# Designing a minibinder for a bacterial ASCH domain-containing protein

Target sequence: MGNKIRHGKGNFKSIGDNMEKESVIKMWKDYILSLGEDEKQTDKTYSAWYFCDNEQDAHELAQLVLEGTKKATASLFDSYEFENDSLPKKGDHSIITNWQGEAICIIKTTNVEVVPFKNVTEEFARTEGEGDKSLRYWKNCHWDYFSREAKAIGKQADENMLVVCEKFEVVYK

Starting minibinder: MRPIEDVVRDLREEGYSAVEIARIVRQGADEAAAEEDPEAPASYRSALPKLKGLLGPNVATTQRI

This is the structural model for those sequences.
């Protein structure tokens, strides 16, 4: 934040609700048009987000998606209830952004399974495509990540914690 | 701690996008969870359930790796 000009109440006009970066708005419009659909009549919706909890990983994981290496993502089941958010479902569209919120690509969810952490498979770890793609790498990395996420919502990681395992395909970049 | 509604409004007035606001609020919650102050994590934690409604339907707040 730093020392910056703060707008006081009164004559200042709000910049507008739900303003997304122009690149997000444009990428969504371009995708809808690429399908032969009318942006104003489509029933398709999207959500925008970035990977992980730091700038370096957000950019690296997005690059793996663009390269076709990363085709799945994982999240902590308990966070959806805590944050009053809906679980992902097949057919959902997401606009992956960088750390600054600029659009990188659009993915479409193709499969969702909720499994205990201890039951995540070698096949899923390979599909997620991170590191050396091994289940060992996957578990070490995701244990550290989910431990941080669990702590943020007042919980503790354990091997029976439910993981939302989401597979996807890139539909626009 | 300030009400989350005021924080979000101020950030919008400063020109931050919904994705950036989600990031800023989330970073505050993560920092509070790491701090020694037992009151700080509870304050940020209580804001997270409200964030989705304040930012609208086109931003996801649940983190993915």
């Amino acid at each position: 934040m730093g020392n910056k000009i703060r707008h006081g109440k009164g004559n200042f006009k709000s910049i507008g609700d739900n303003m997304e970066k122009e690149s997000v708005i444009k990428m969504w419009k371009d995708y809808i048009l690429s399908l032969g659909e009318d942006e104003k009549q489509t029933d398709k919706t999207y959500s925008a987000w970035y990977f992980c909890d730091n700038e370096q990983d957000a950019h690296e994981l997005a690059q793996l998606v663009l390269e076709g290496t990363k085709k799945a993502t994982a999240s902590l089941f308990d966070s959806y209830e805590f944050e009053n958010d809906s679980l992902p479902k097949k057919g959902d569209h997401s606009i992956i952004t960088n750390w600054q919120g600029e659009a990188i690509c659009i993915i479409k969810t193709t499969n969702v399974e909720v499994v205990p952490f201890k039951n995540v498979t070698e096949e899923f770890a390979r599909t997620e495509g991170e590191g050396d793609k091994s289940l060992r790498y996957w578990k070490n990395c995701h244990w550290d990540y989910f431990s941080r996420e669990a702590k943020a919502i007042g919980k503790q990681a354990d091997e029976n914690m439910l993981v939302v395992c989401e597979k996807f395909e890139v539909v626009y970049k | 701690m300030r009400p989350i509604e005021d924080v979000v409004r101020d950030l919008r007035e400063e020109g931050y996008s919904a994705v950036e606001i989600a990031r800023i609020v989330r970073q505050g919650a993560d920092e509070a969870a790491a701090e020694e102050d037992p009151e700080a994590p509870a304050s940020y934690r209580s804001a997270l359930p409200k964030l989705k409604g304040l930012l609208g339907p086109n931003v996801a707040t649940t983190q993915r790796i």

Every structure and binding effect described here is computed, and none is measured.

## Trial 1: S17L+E20D+R23D

Binder S17 rests against target E20 and K21, and binder E20 touches Q100 and forms a salt bridge with K21. Binder R23 lies against target Y50 and W99, hydrogen-bonding to the W99 backbone.

Compared with the starting design, this variant shows a large predicted loss of affinity. It cannot be placed reliably on the target. Aspartate probably cannot replace arginine's long reach across the aromatic rings, but no substitution is tested alone.

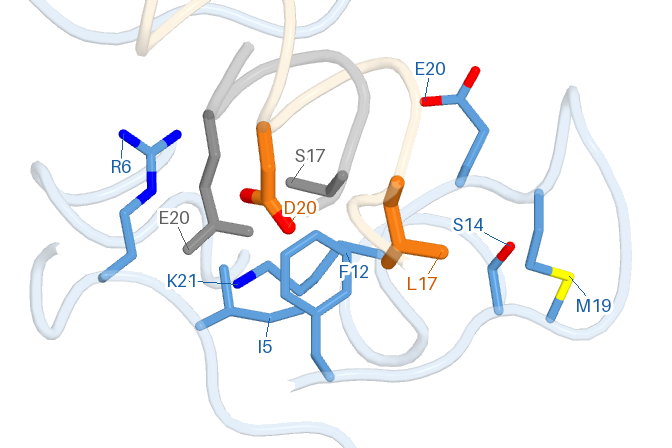
E20D and S17L near target M19, E20 and K21, with old side chains gray, new ones orange and target residues blue. In every panel, a dashed line is a polar contact in that particular model; the discussion ignores those that don't recur across predictions.

## Trial 2: S46E

Binder S46, in helix 3, makes no lasting contact with the target.

Against the starting design, S46E wins on predicted affinity and becomes the working design. The glutamate makes no lasting contact either. Elsewhere, binder A33 settles against target K151, and binder D30 nears the like-charged target E149. These contacts do not clearly explain the gain.

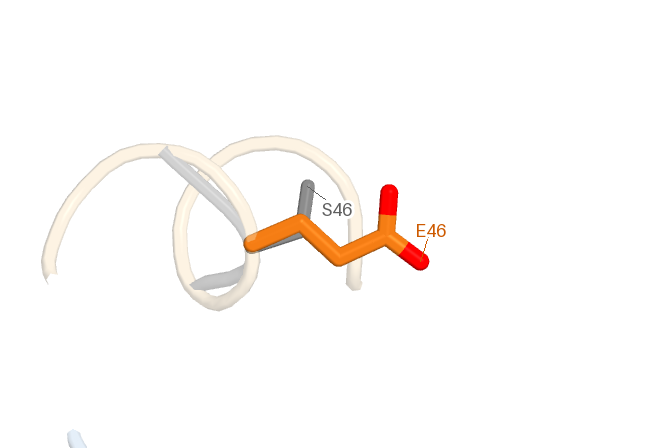
S46E, with no target residue close enough to draw.

## Trial 3: E20I+L55M

Binder E20 pairs with target K21 and touches Q100. Binder L55, in helix 3, has no regular target partner.

The pair is predicted to be strongly affinity-reducing. I20 keeps only the Q100 contact, M55 gains none, and the binder shifts, losing the backbone hydrogen bond from its A18 to target M19. Removing the salt bridge is a plausible cause, though M55 may contribute.

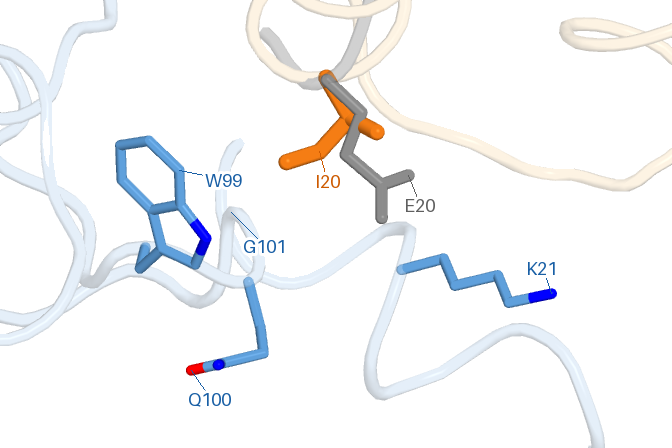
E20I near target K21, W99 and Q100.

## Trial 4: N58V

Binder N58, in the C-terminal loop, touches target Y46, hydrogen-bonds to its backbone and pairs backbone to backbone with target A48.

Compared with the working design, N58V shows a large loss of predicted affinity. Valine keeps the packing and backbone pairing, but the bond to Y46 disappears and the binder moves. The small polar amide may help position the loop in a way that a branched hydrocarbon cannot.

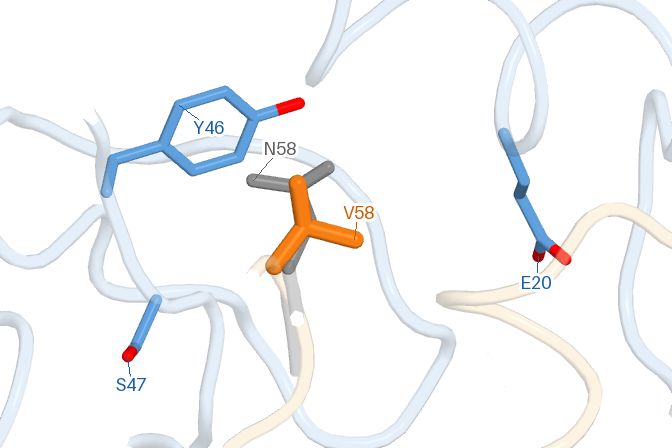
N58V near target E20, Y46 and S47.

## Trial 5: L55A+I65V

Binder L55 lies off the interface. The terminal I65 nestles among target C52, A74, H142 and Y145, while its backbone bonds to K70, T73 and A74.

This variant loses heavily to the working design on predicted affinity. V65 keeps the backbone bonds but stops packing against C52 and A74, and A55 contacts nothing on the target. Either a less filled pocket or weaker packing within the binder could be responsible.

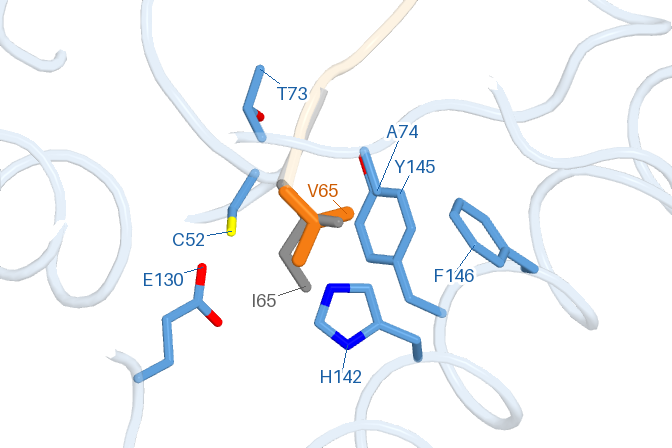
I65V among target C52, A74, H142 and Y145.

## Trial 6: V19A+T62P

Binder V19, in helix 2, sits against target A48, Y50 and G101. Binder T62 touches target S79, Y80 and D85 and hydrogen-bonds to E83 and D85.

The computed effect is strongly affinity-reducing. A19 only grazes G101, and P62 keeps its packing without the hydrogen bonds. Alanine probably leaves a gap, while proline restricts the loop and lacks a backbone NH. Their shares cannot be separated.

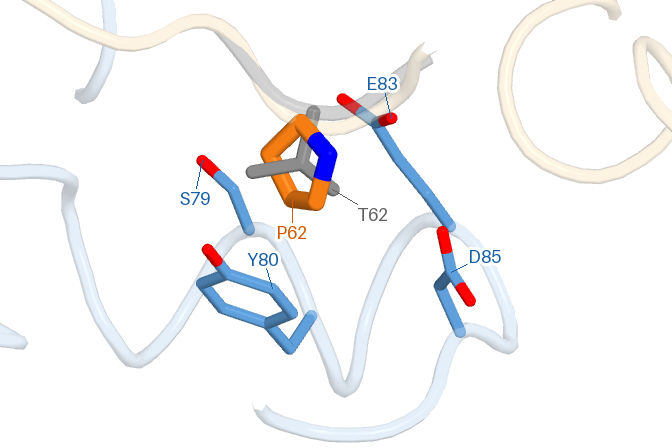
T62P near target S79, Y80, E83 and D85.

## Trial 7: I65N

Binder I65 fills the pocket lined by target C52, A74, H142 and Y145.

I65N shows essentially no change in predicted affinity, and the working design keeps isoleucine. Asparagine retains the backbone bonds and adds a hydrogen bond to target H142, perhaps offsetting lost packing against C52 and A74. Valine gives up that packing too, which casts some suspicion on L55A in trial 5.

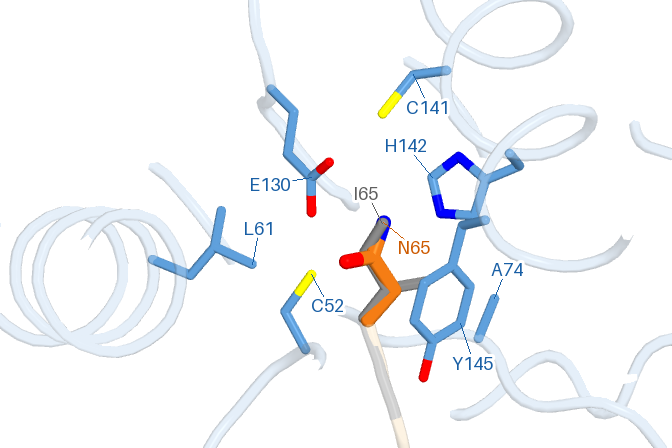
I65N among target C52, A74, H142 and Y145.

## Trial 8: L48N

Binder L48, in helix 3, leans on target F82.

Against the working design, L48N loses by a wide margin on predicted affinity. Asparagine makes no lasting target contact, although binder Y44 now reaches F82. A polar amide is probably a poor substitute for leucine against this aromatic ring.

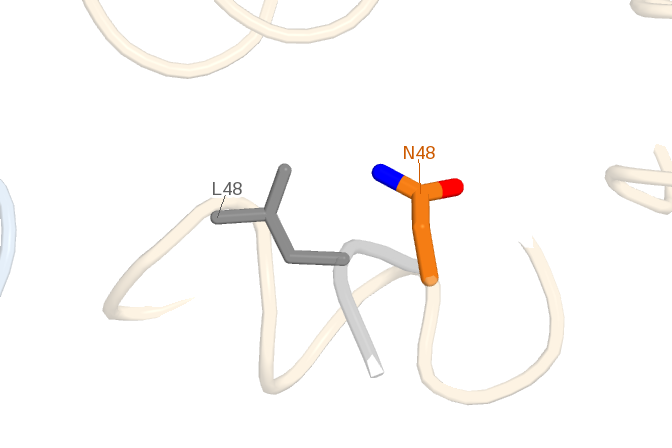
L48N, with the old binder overlaid on the new pose and no target residue close enough to draw.

## Trial 9: T62V+Q63D

Binder T62 hydrogen-bonds to target E83 and D85 beside S79 and Y80. Binder Q63 touches target E149 and bonds to the C52 backbone.

The pair is predicted to be affinity-enhancing, and both substitutions enter the working design. V62 fits against target S79, Y80 and E83, while binder T61 gains a backbone bond to D85. D63 loses the C52 bond and sits near the like-charged E149. Valine's nonpolar packing is thus the likelier benefit, though it is not isolated. Threonine's hydrogen bonds appear dispensable, so their loss alone is unlikely to explain trial 6.

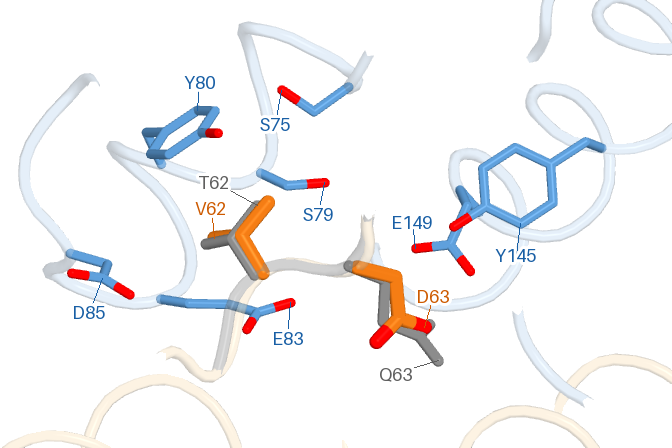
T62V and Q63D near target S79, Y80, E83 and E149.

## Trial 10: E36D

Binder E36, in the loop after helix 2, only brushes target K151.

E36D leaves predicted affinity about the same and is not kept. The shorter aspartate loses the contact, which probably contributes little in this design.

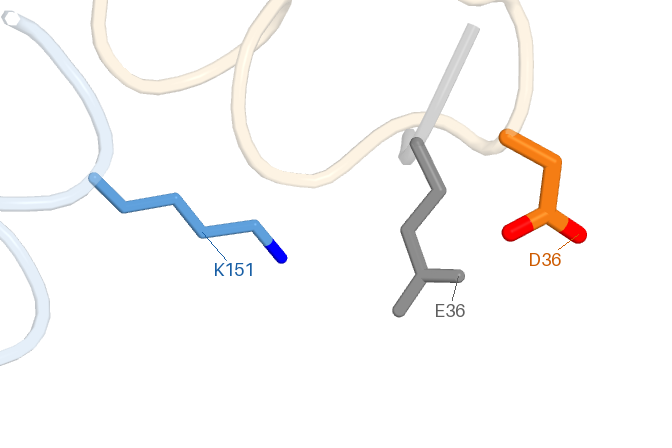
E36D near target K151.

## Trial 11: L54Q+R64N+I65M

Binder L54, in helix 3, has no regular target partner. Binder R64 touches target W49 and T73, forms a salt bridge with E166 and bonds through its backbone to C52 and Y145. Binder I65 occupies the neighboring pocket.

This variant loses heavily on predicted affinity, and no reliable bound arrangement emerges. Glutamine might destabilize the helix packing, or the terminal changes might dislodge the tail, but there are no contacts to decide between them.

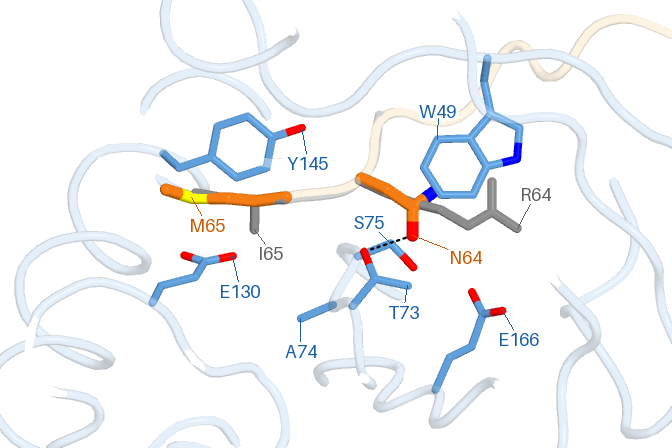
R64N and I65M near target W49, T73, Y145 and E166.

## Trial 12: A60L

Binder A60 sits against target W49 and pairs its backbone with target A48.

A60L is predicted to be strongly affinity-reducing. Leucine touches target S47 and W49, but the backbone pairing is lost, as are the salt bridges from binder E20 and R26 to target K21 and E83. The larger side chain probably pushes the loop off the target strand.

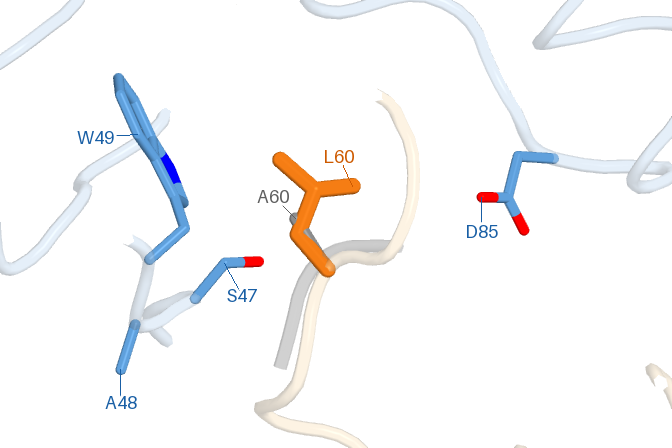
A60L near target S47, A48 and W49.

## Trial 13: R12E+T61S+D63Y

Binder R12, in helix 1, touches target M19. Binder T61 hydrogen-bonds to target E83 and D85, and binder D63 lies against E149.

Compared with the working design, this variant shows a large predicted loss of affinity. E12 leaves M19, S61 bonds to D85 but no longer to E83, and Y63 only skims C52, S75 and Y145. The binder shifts, and its V19 loses target Y50 and G101. Tyrosine may be too bulky here, but any of the substitutions could contribute.

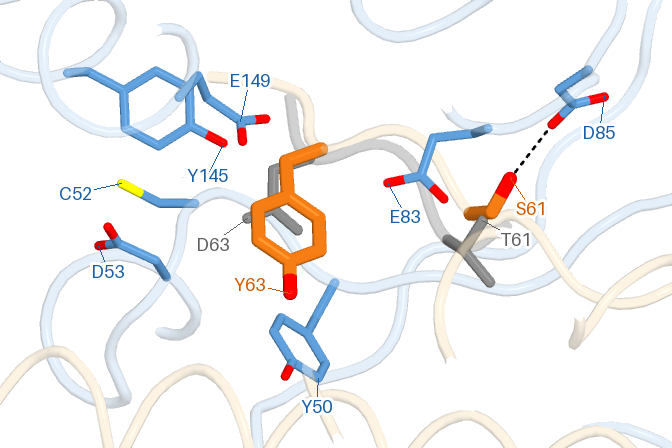
T61S and D63Y near target C52, E83, D85 and Y145.

## Trial 14: A33I+V59S

Binder A33, in helix 2, rests on target K151. Binder V59, in the C-terminal loop, lightly touches target S47 and A48.

The variant falls far behind the working design on predicted affinity. I33 only grazes target K151 and A152, S59 only grazes A48, and binder Q27 loses target W99. Isoleucine may disturb the seating of helix 2, or serine may loosen the loop, but the contacts leave the cause uncertain.

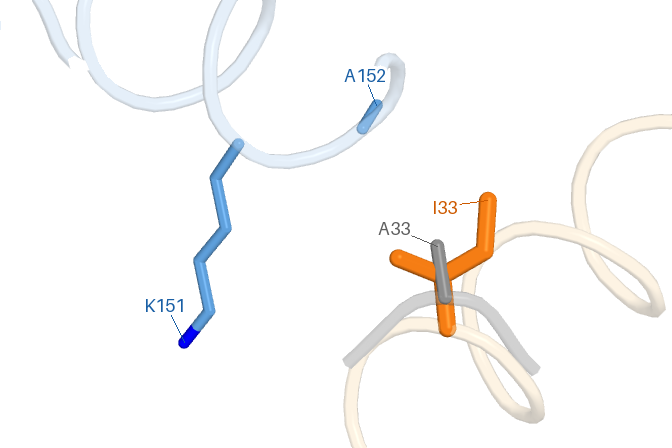
A33I near target K151 and A152, with the old binder overlaid on the new pose.

## Trial 15: R26H+L48W+K52R

Binder R26, in helix 2, forms salt bridges with target E83 and E149. In helix 3, binder L48 touches target F82 and binder K52 pairs with D85.

The combination is computed to be strongly affinity-reducing. H26 makes only a hydrogen bond to E83, while R52 preserves the D85 salt bridge. W48 spreads across target F82, E83, A152 and I153, yet binder E20 and Q27 lose contacts. Lost charge pairing or tryptophan's bulk could outweigh the extra packing.

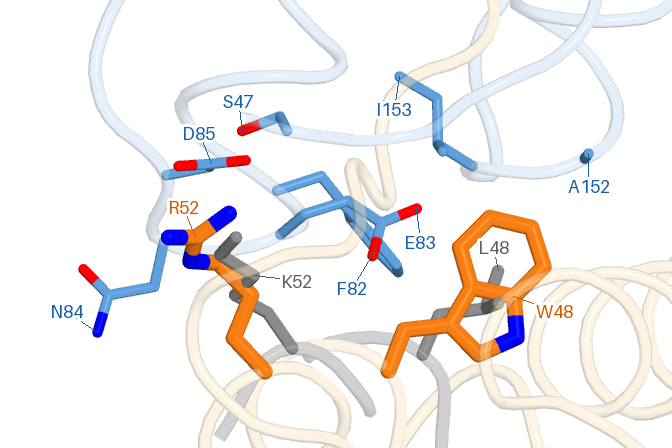
L48W and K52R near target F82, E83, D85 and I153.

## Trial 16: R12I+D30R+D63N

Binder R12 touches target M19. Binder D30, in helix 2, lies near the acidic target residues D53 and E149, and binder D63 also faces E149.

This variant shows a predicted gain in affinity and becomes the working design. I12 nestles against target K13, S14, I15 and M19. R30 forms salt bridges with D53 and E149, and N63 hydrogen-bonds to Y145 and the C52 backbone. Broader nonpolar contact and relief of charge repulsion are both plausible reasons, though no single substitution can claim the gain.

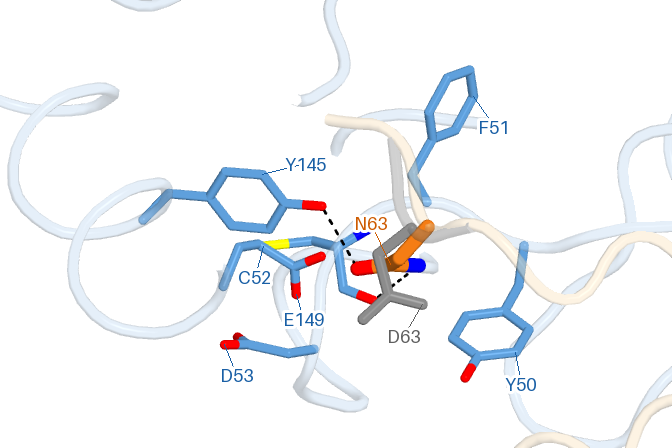
D63N near target C52, D53, Y145 and E149.

## Trial 17: R64L

Binder R64 lies against target W49, pairs with E166 and makes backbone bonds to C52 and Y145.

R64L roughly ties with the working design on predicted affinity, so arginine stays. Leucine loses the salt bridge but keeps W49 and the backbone bonds, and adds contact with target S75. Packing and backbone position seem to matter more here than charge.

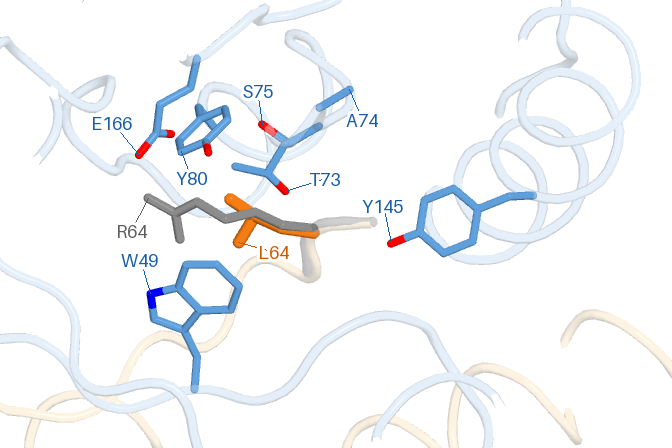
R64L near target W49, S75 and E166.

## Trial 18: I12E+N63D

Binder I12 contacts target K13, S14, I15 and M19, while binder N63 hydrogen-bonds to target C52 and Y145.

The pair is predicted to be affinity-reducing and is not kept. E12 touches only M19. D63 keeps its backbone bond to Y145 but loses the side-chain bonds and again faces E149. Since binder R30 remains, the loss suggests that I12, N63 or both add something of their own.

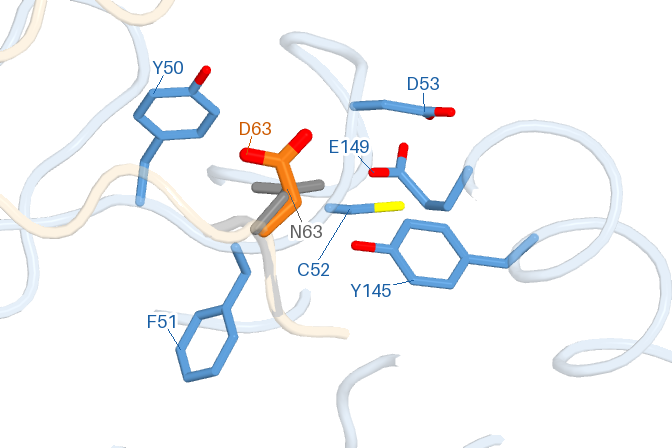
N63D near target C52, D53, Y145 and E149.

## What the predictions favor

The best design overall comes from trial 16 and carries R12I+D30R+S46E+T62V+Q63N relative to the start. Its modelled interface is confident, and its predicted binding is far better than the starting design's.

Final sequence: MRPIEDVVRDLIEEGYSAVEIARIVRQGAREAAAEEDPEAPASYREALPKLKGLLGPNVATVNRI

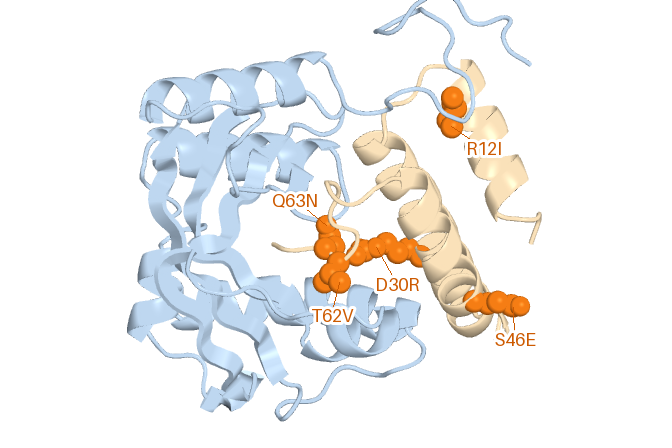
The final complex, with the target pale blue, the binder pale orange and side chains that differ from the start as orange spheres.

The predictions favor a C-terminal loop held close to the target by backbone hydrogen bonds from binder positions 58, 60 and 63 to 65. Single substitutions support asparagine at 58 and a small residue at 60. Position 64 accepts arginine or leucine against target W49, and 65 accepts isoleucine or asparagine beside target H142. Combined substitutions point to valine at 62, against target Y80, and a neutral amide at 63.

On the helices, the clearest preference is for leucine at binder 48, against target F82. With less certainty, the predictions favor binder I12 by target I15 and M19, V19 by Y50, E20 by K21, R23 by W99, and R30 between D53 and E149. Binder E46 helps for reasons its contacts do not reveal.

The changes to avoid are added bulk at binder 60, valine at 58, a small polar residue at 48 and, probably, negative charge facing target D53 and E149. Binder L54 and L55 are also safer left alone: neither contacts the target, but every variant that alters them, always alongside other substitutions, is predicted to bind far worse.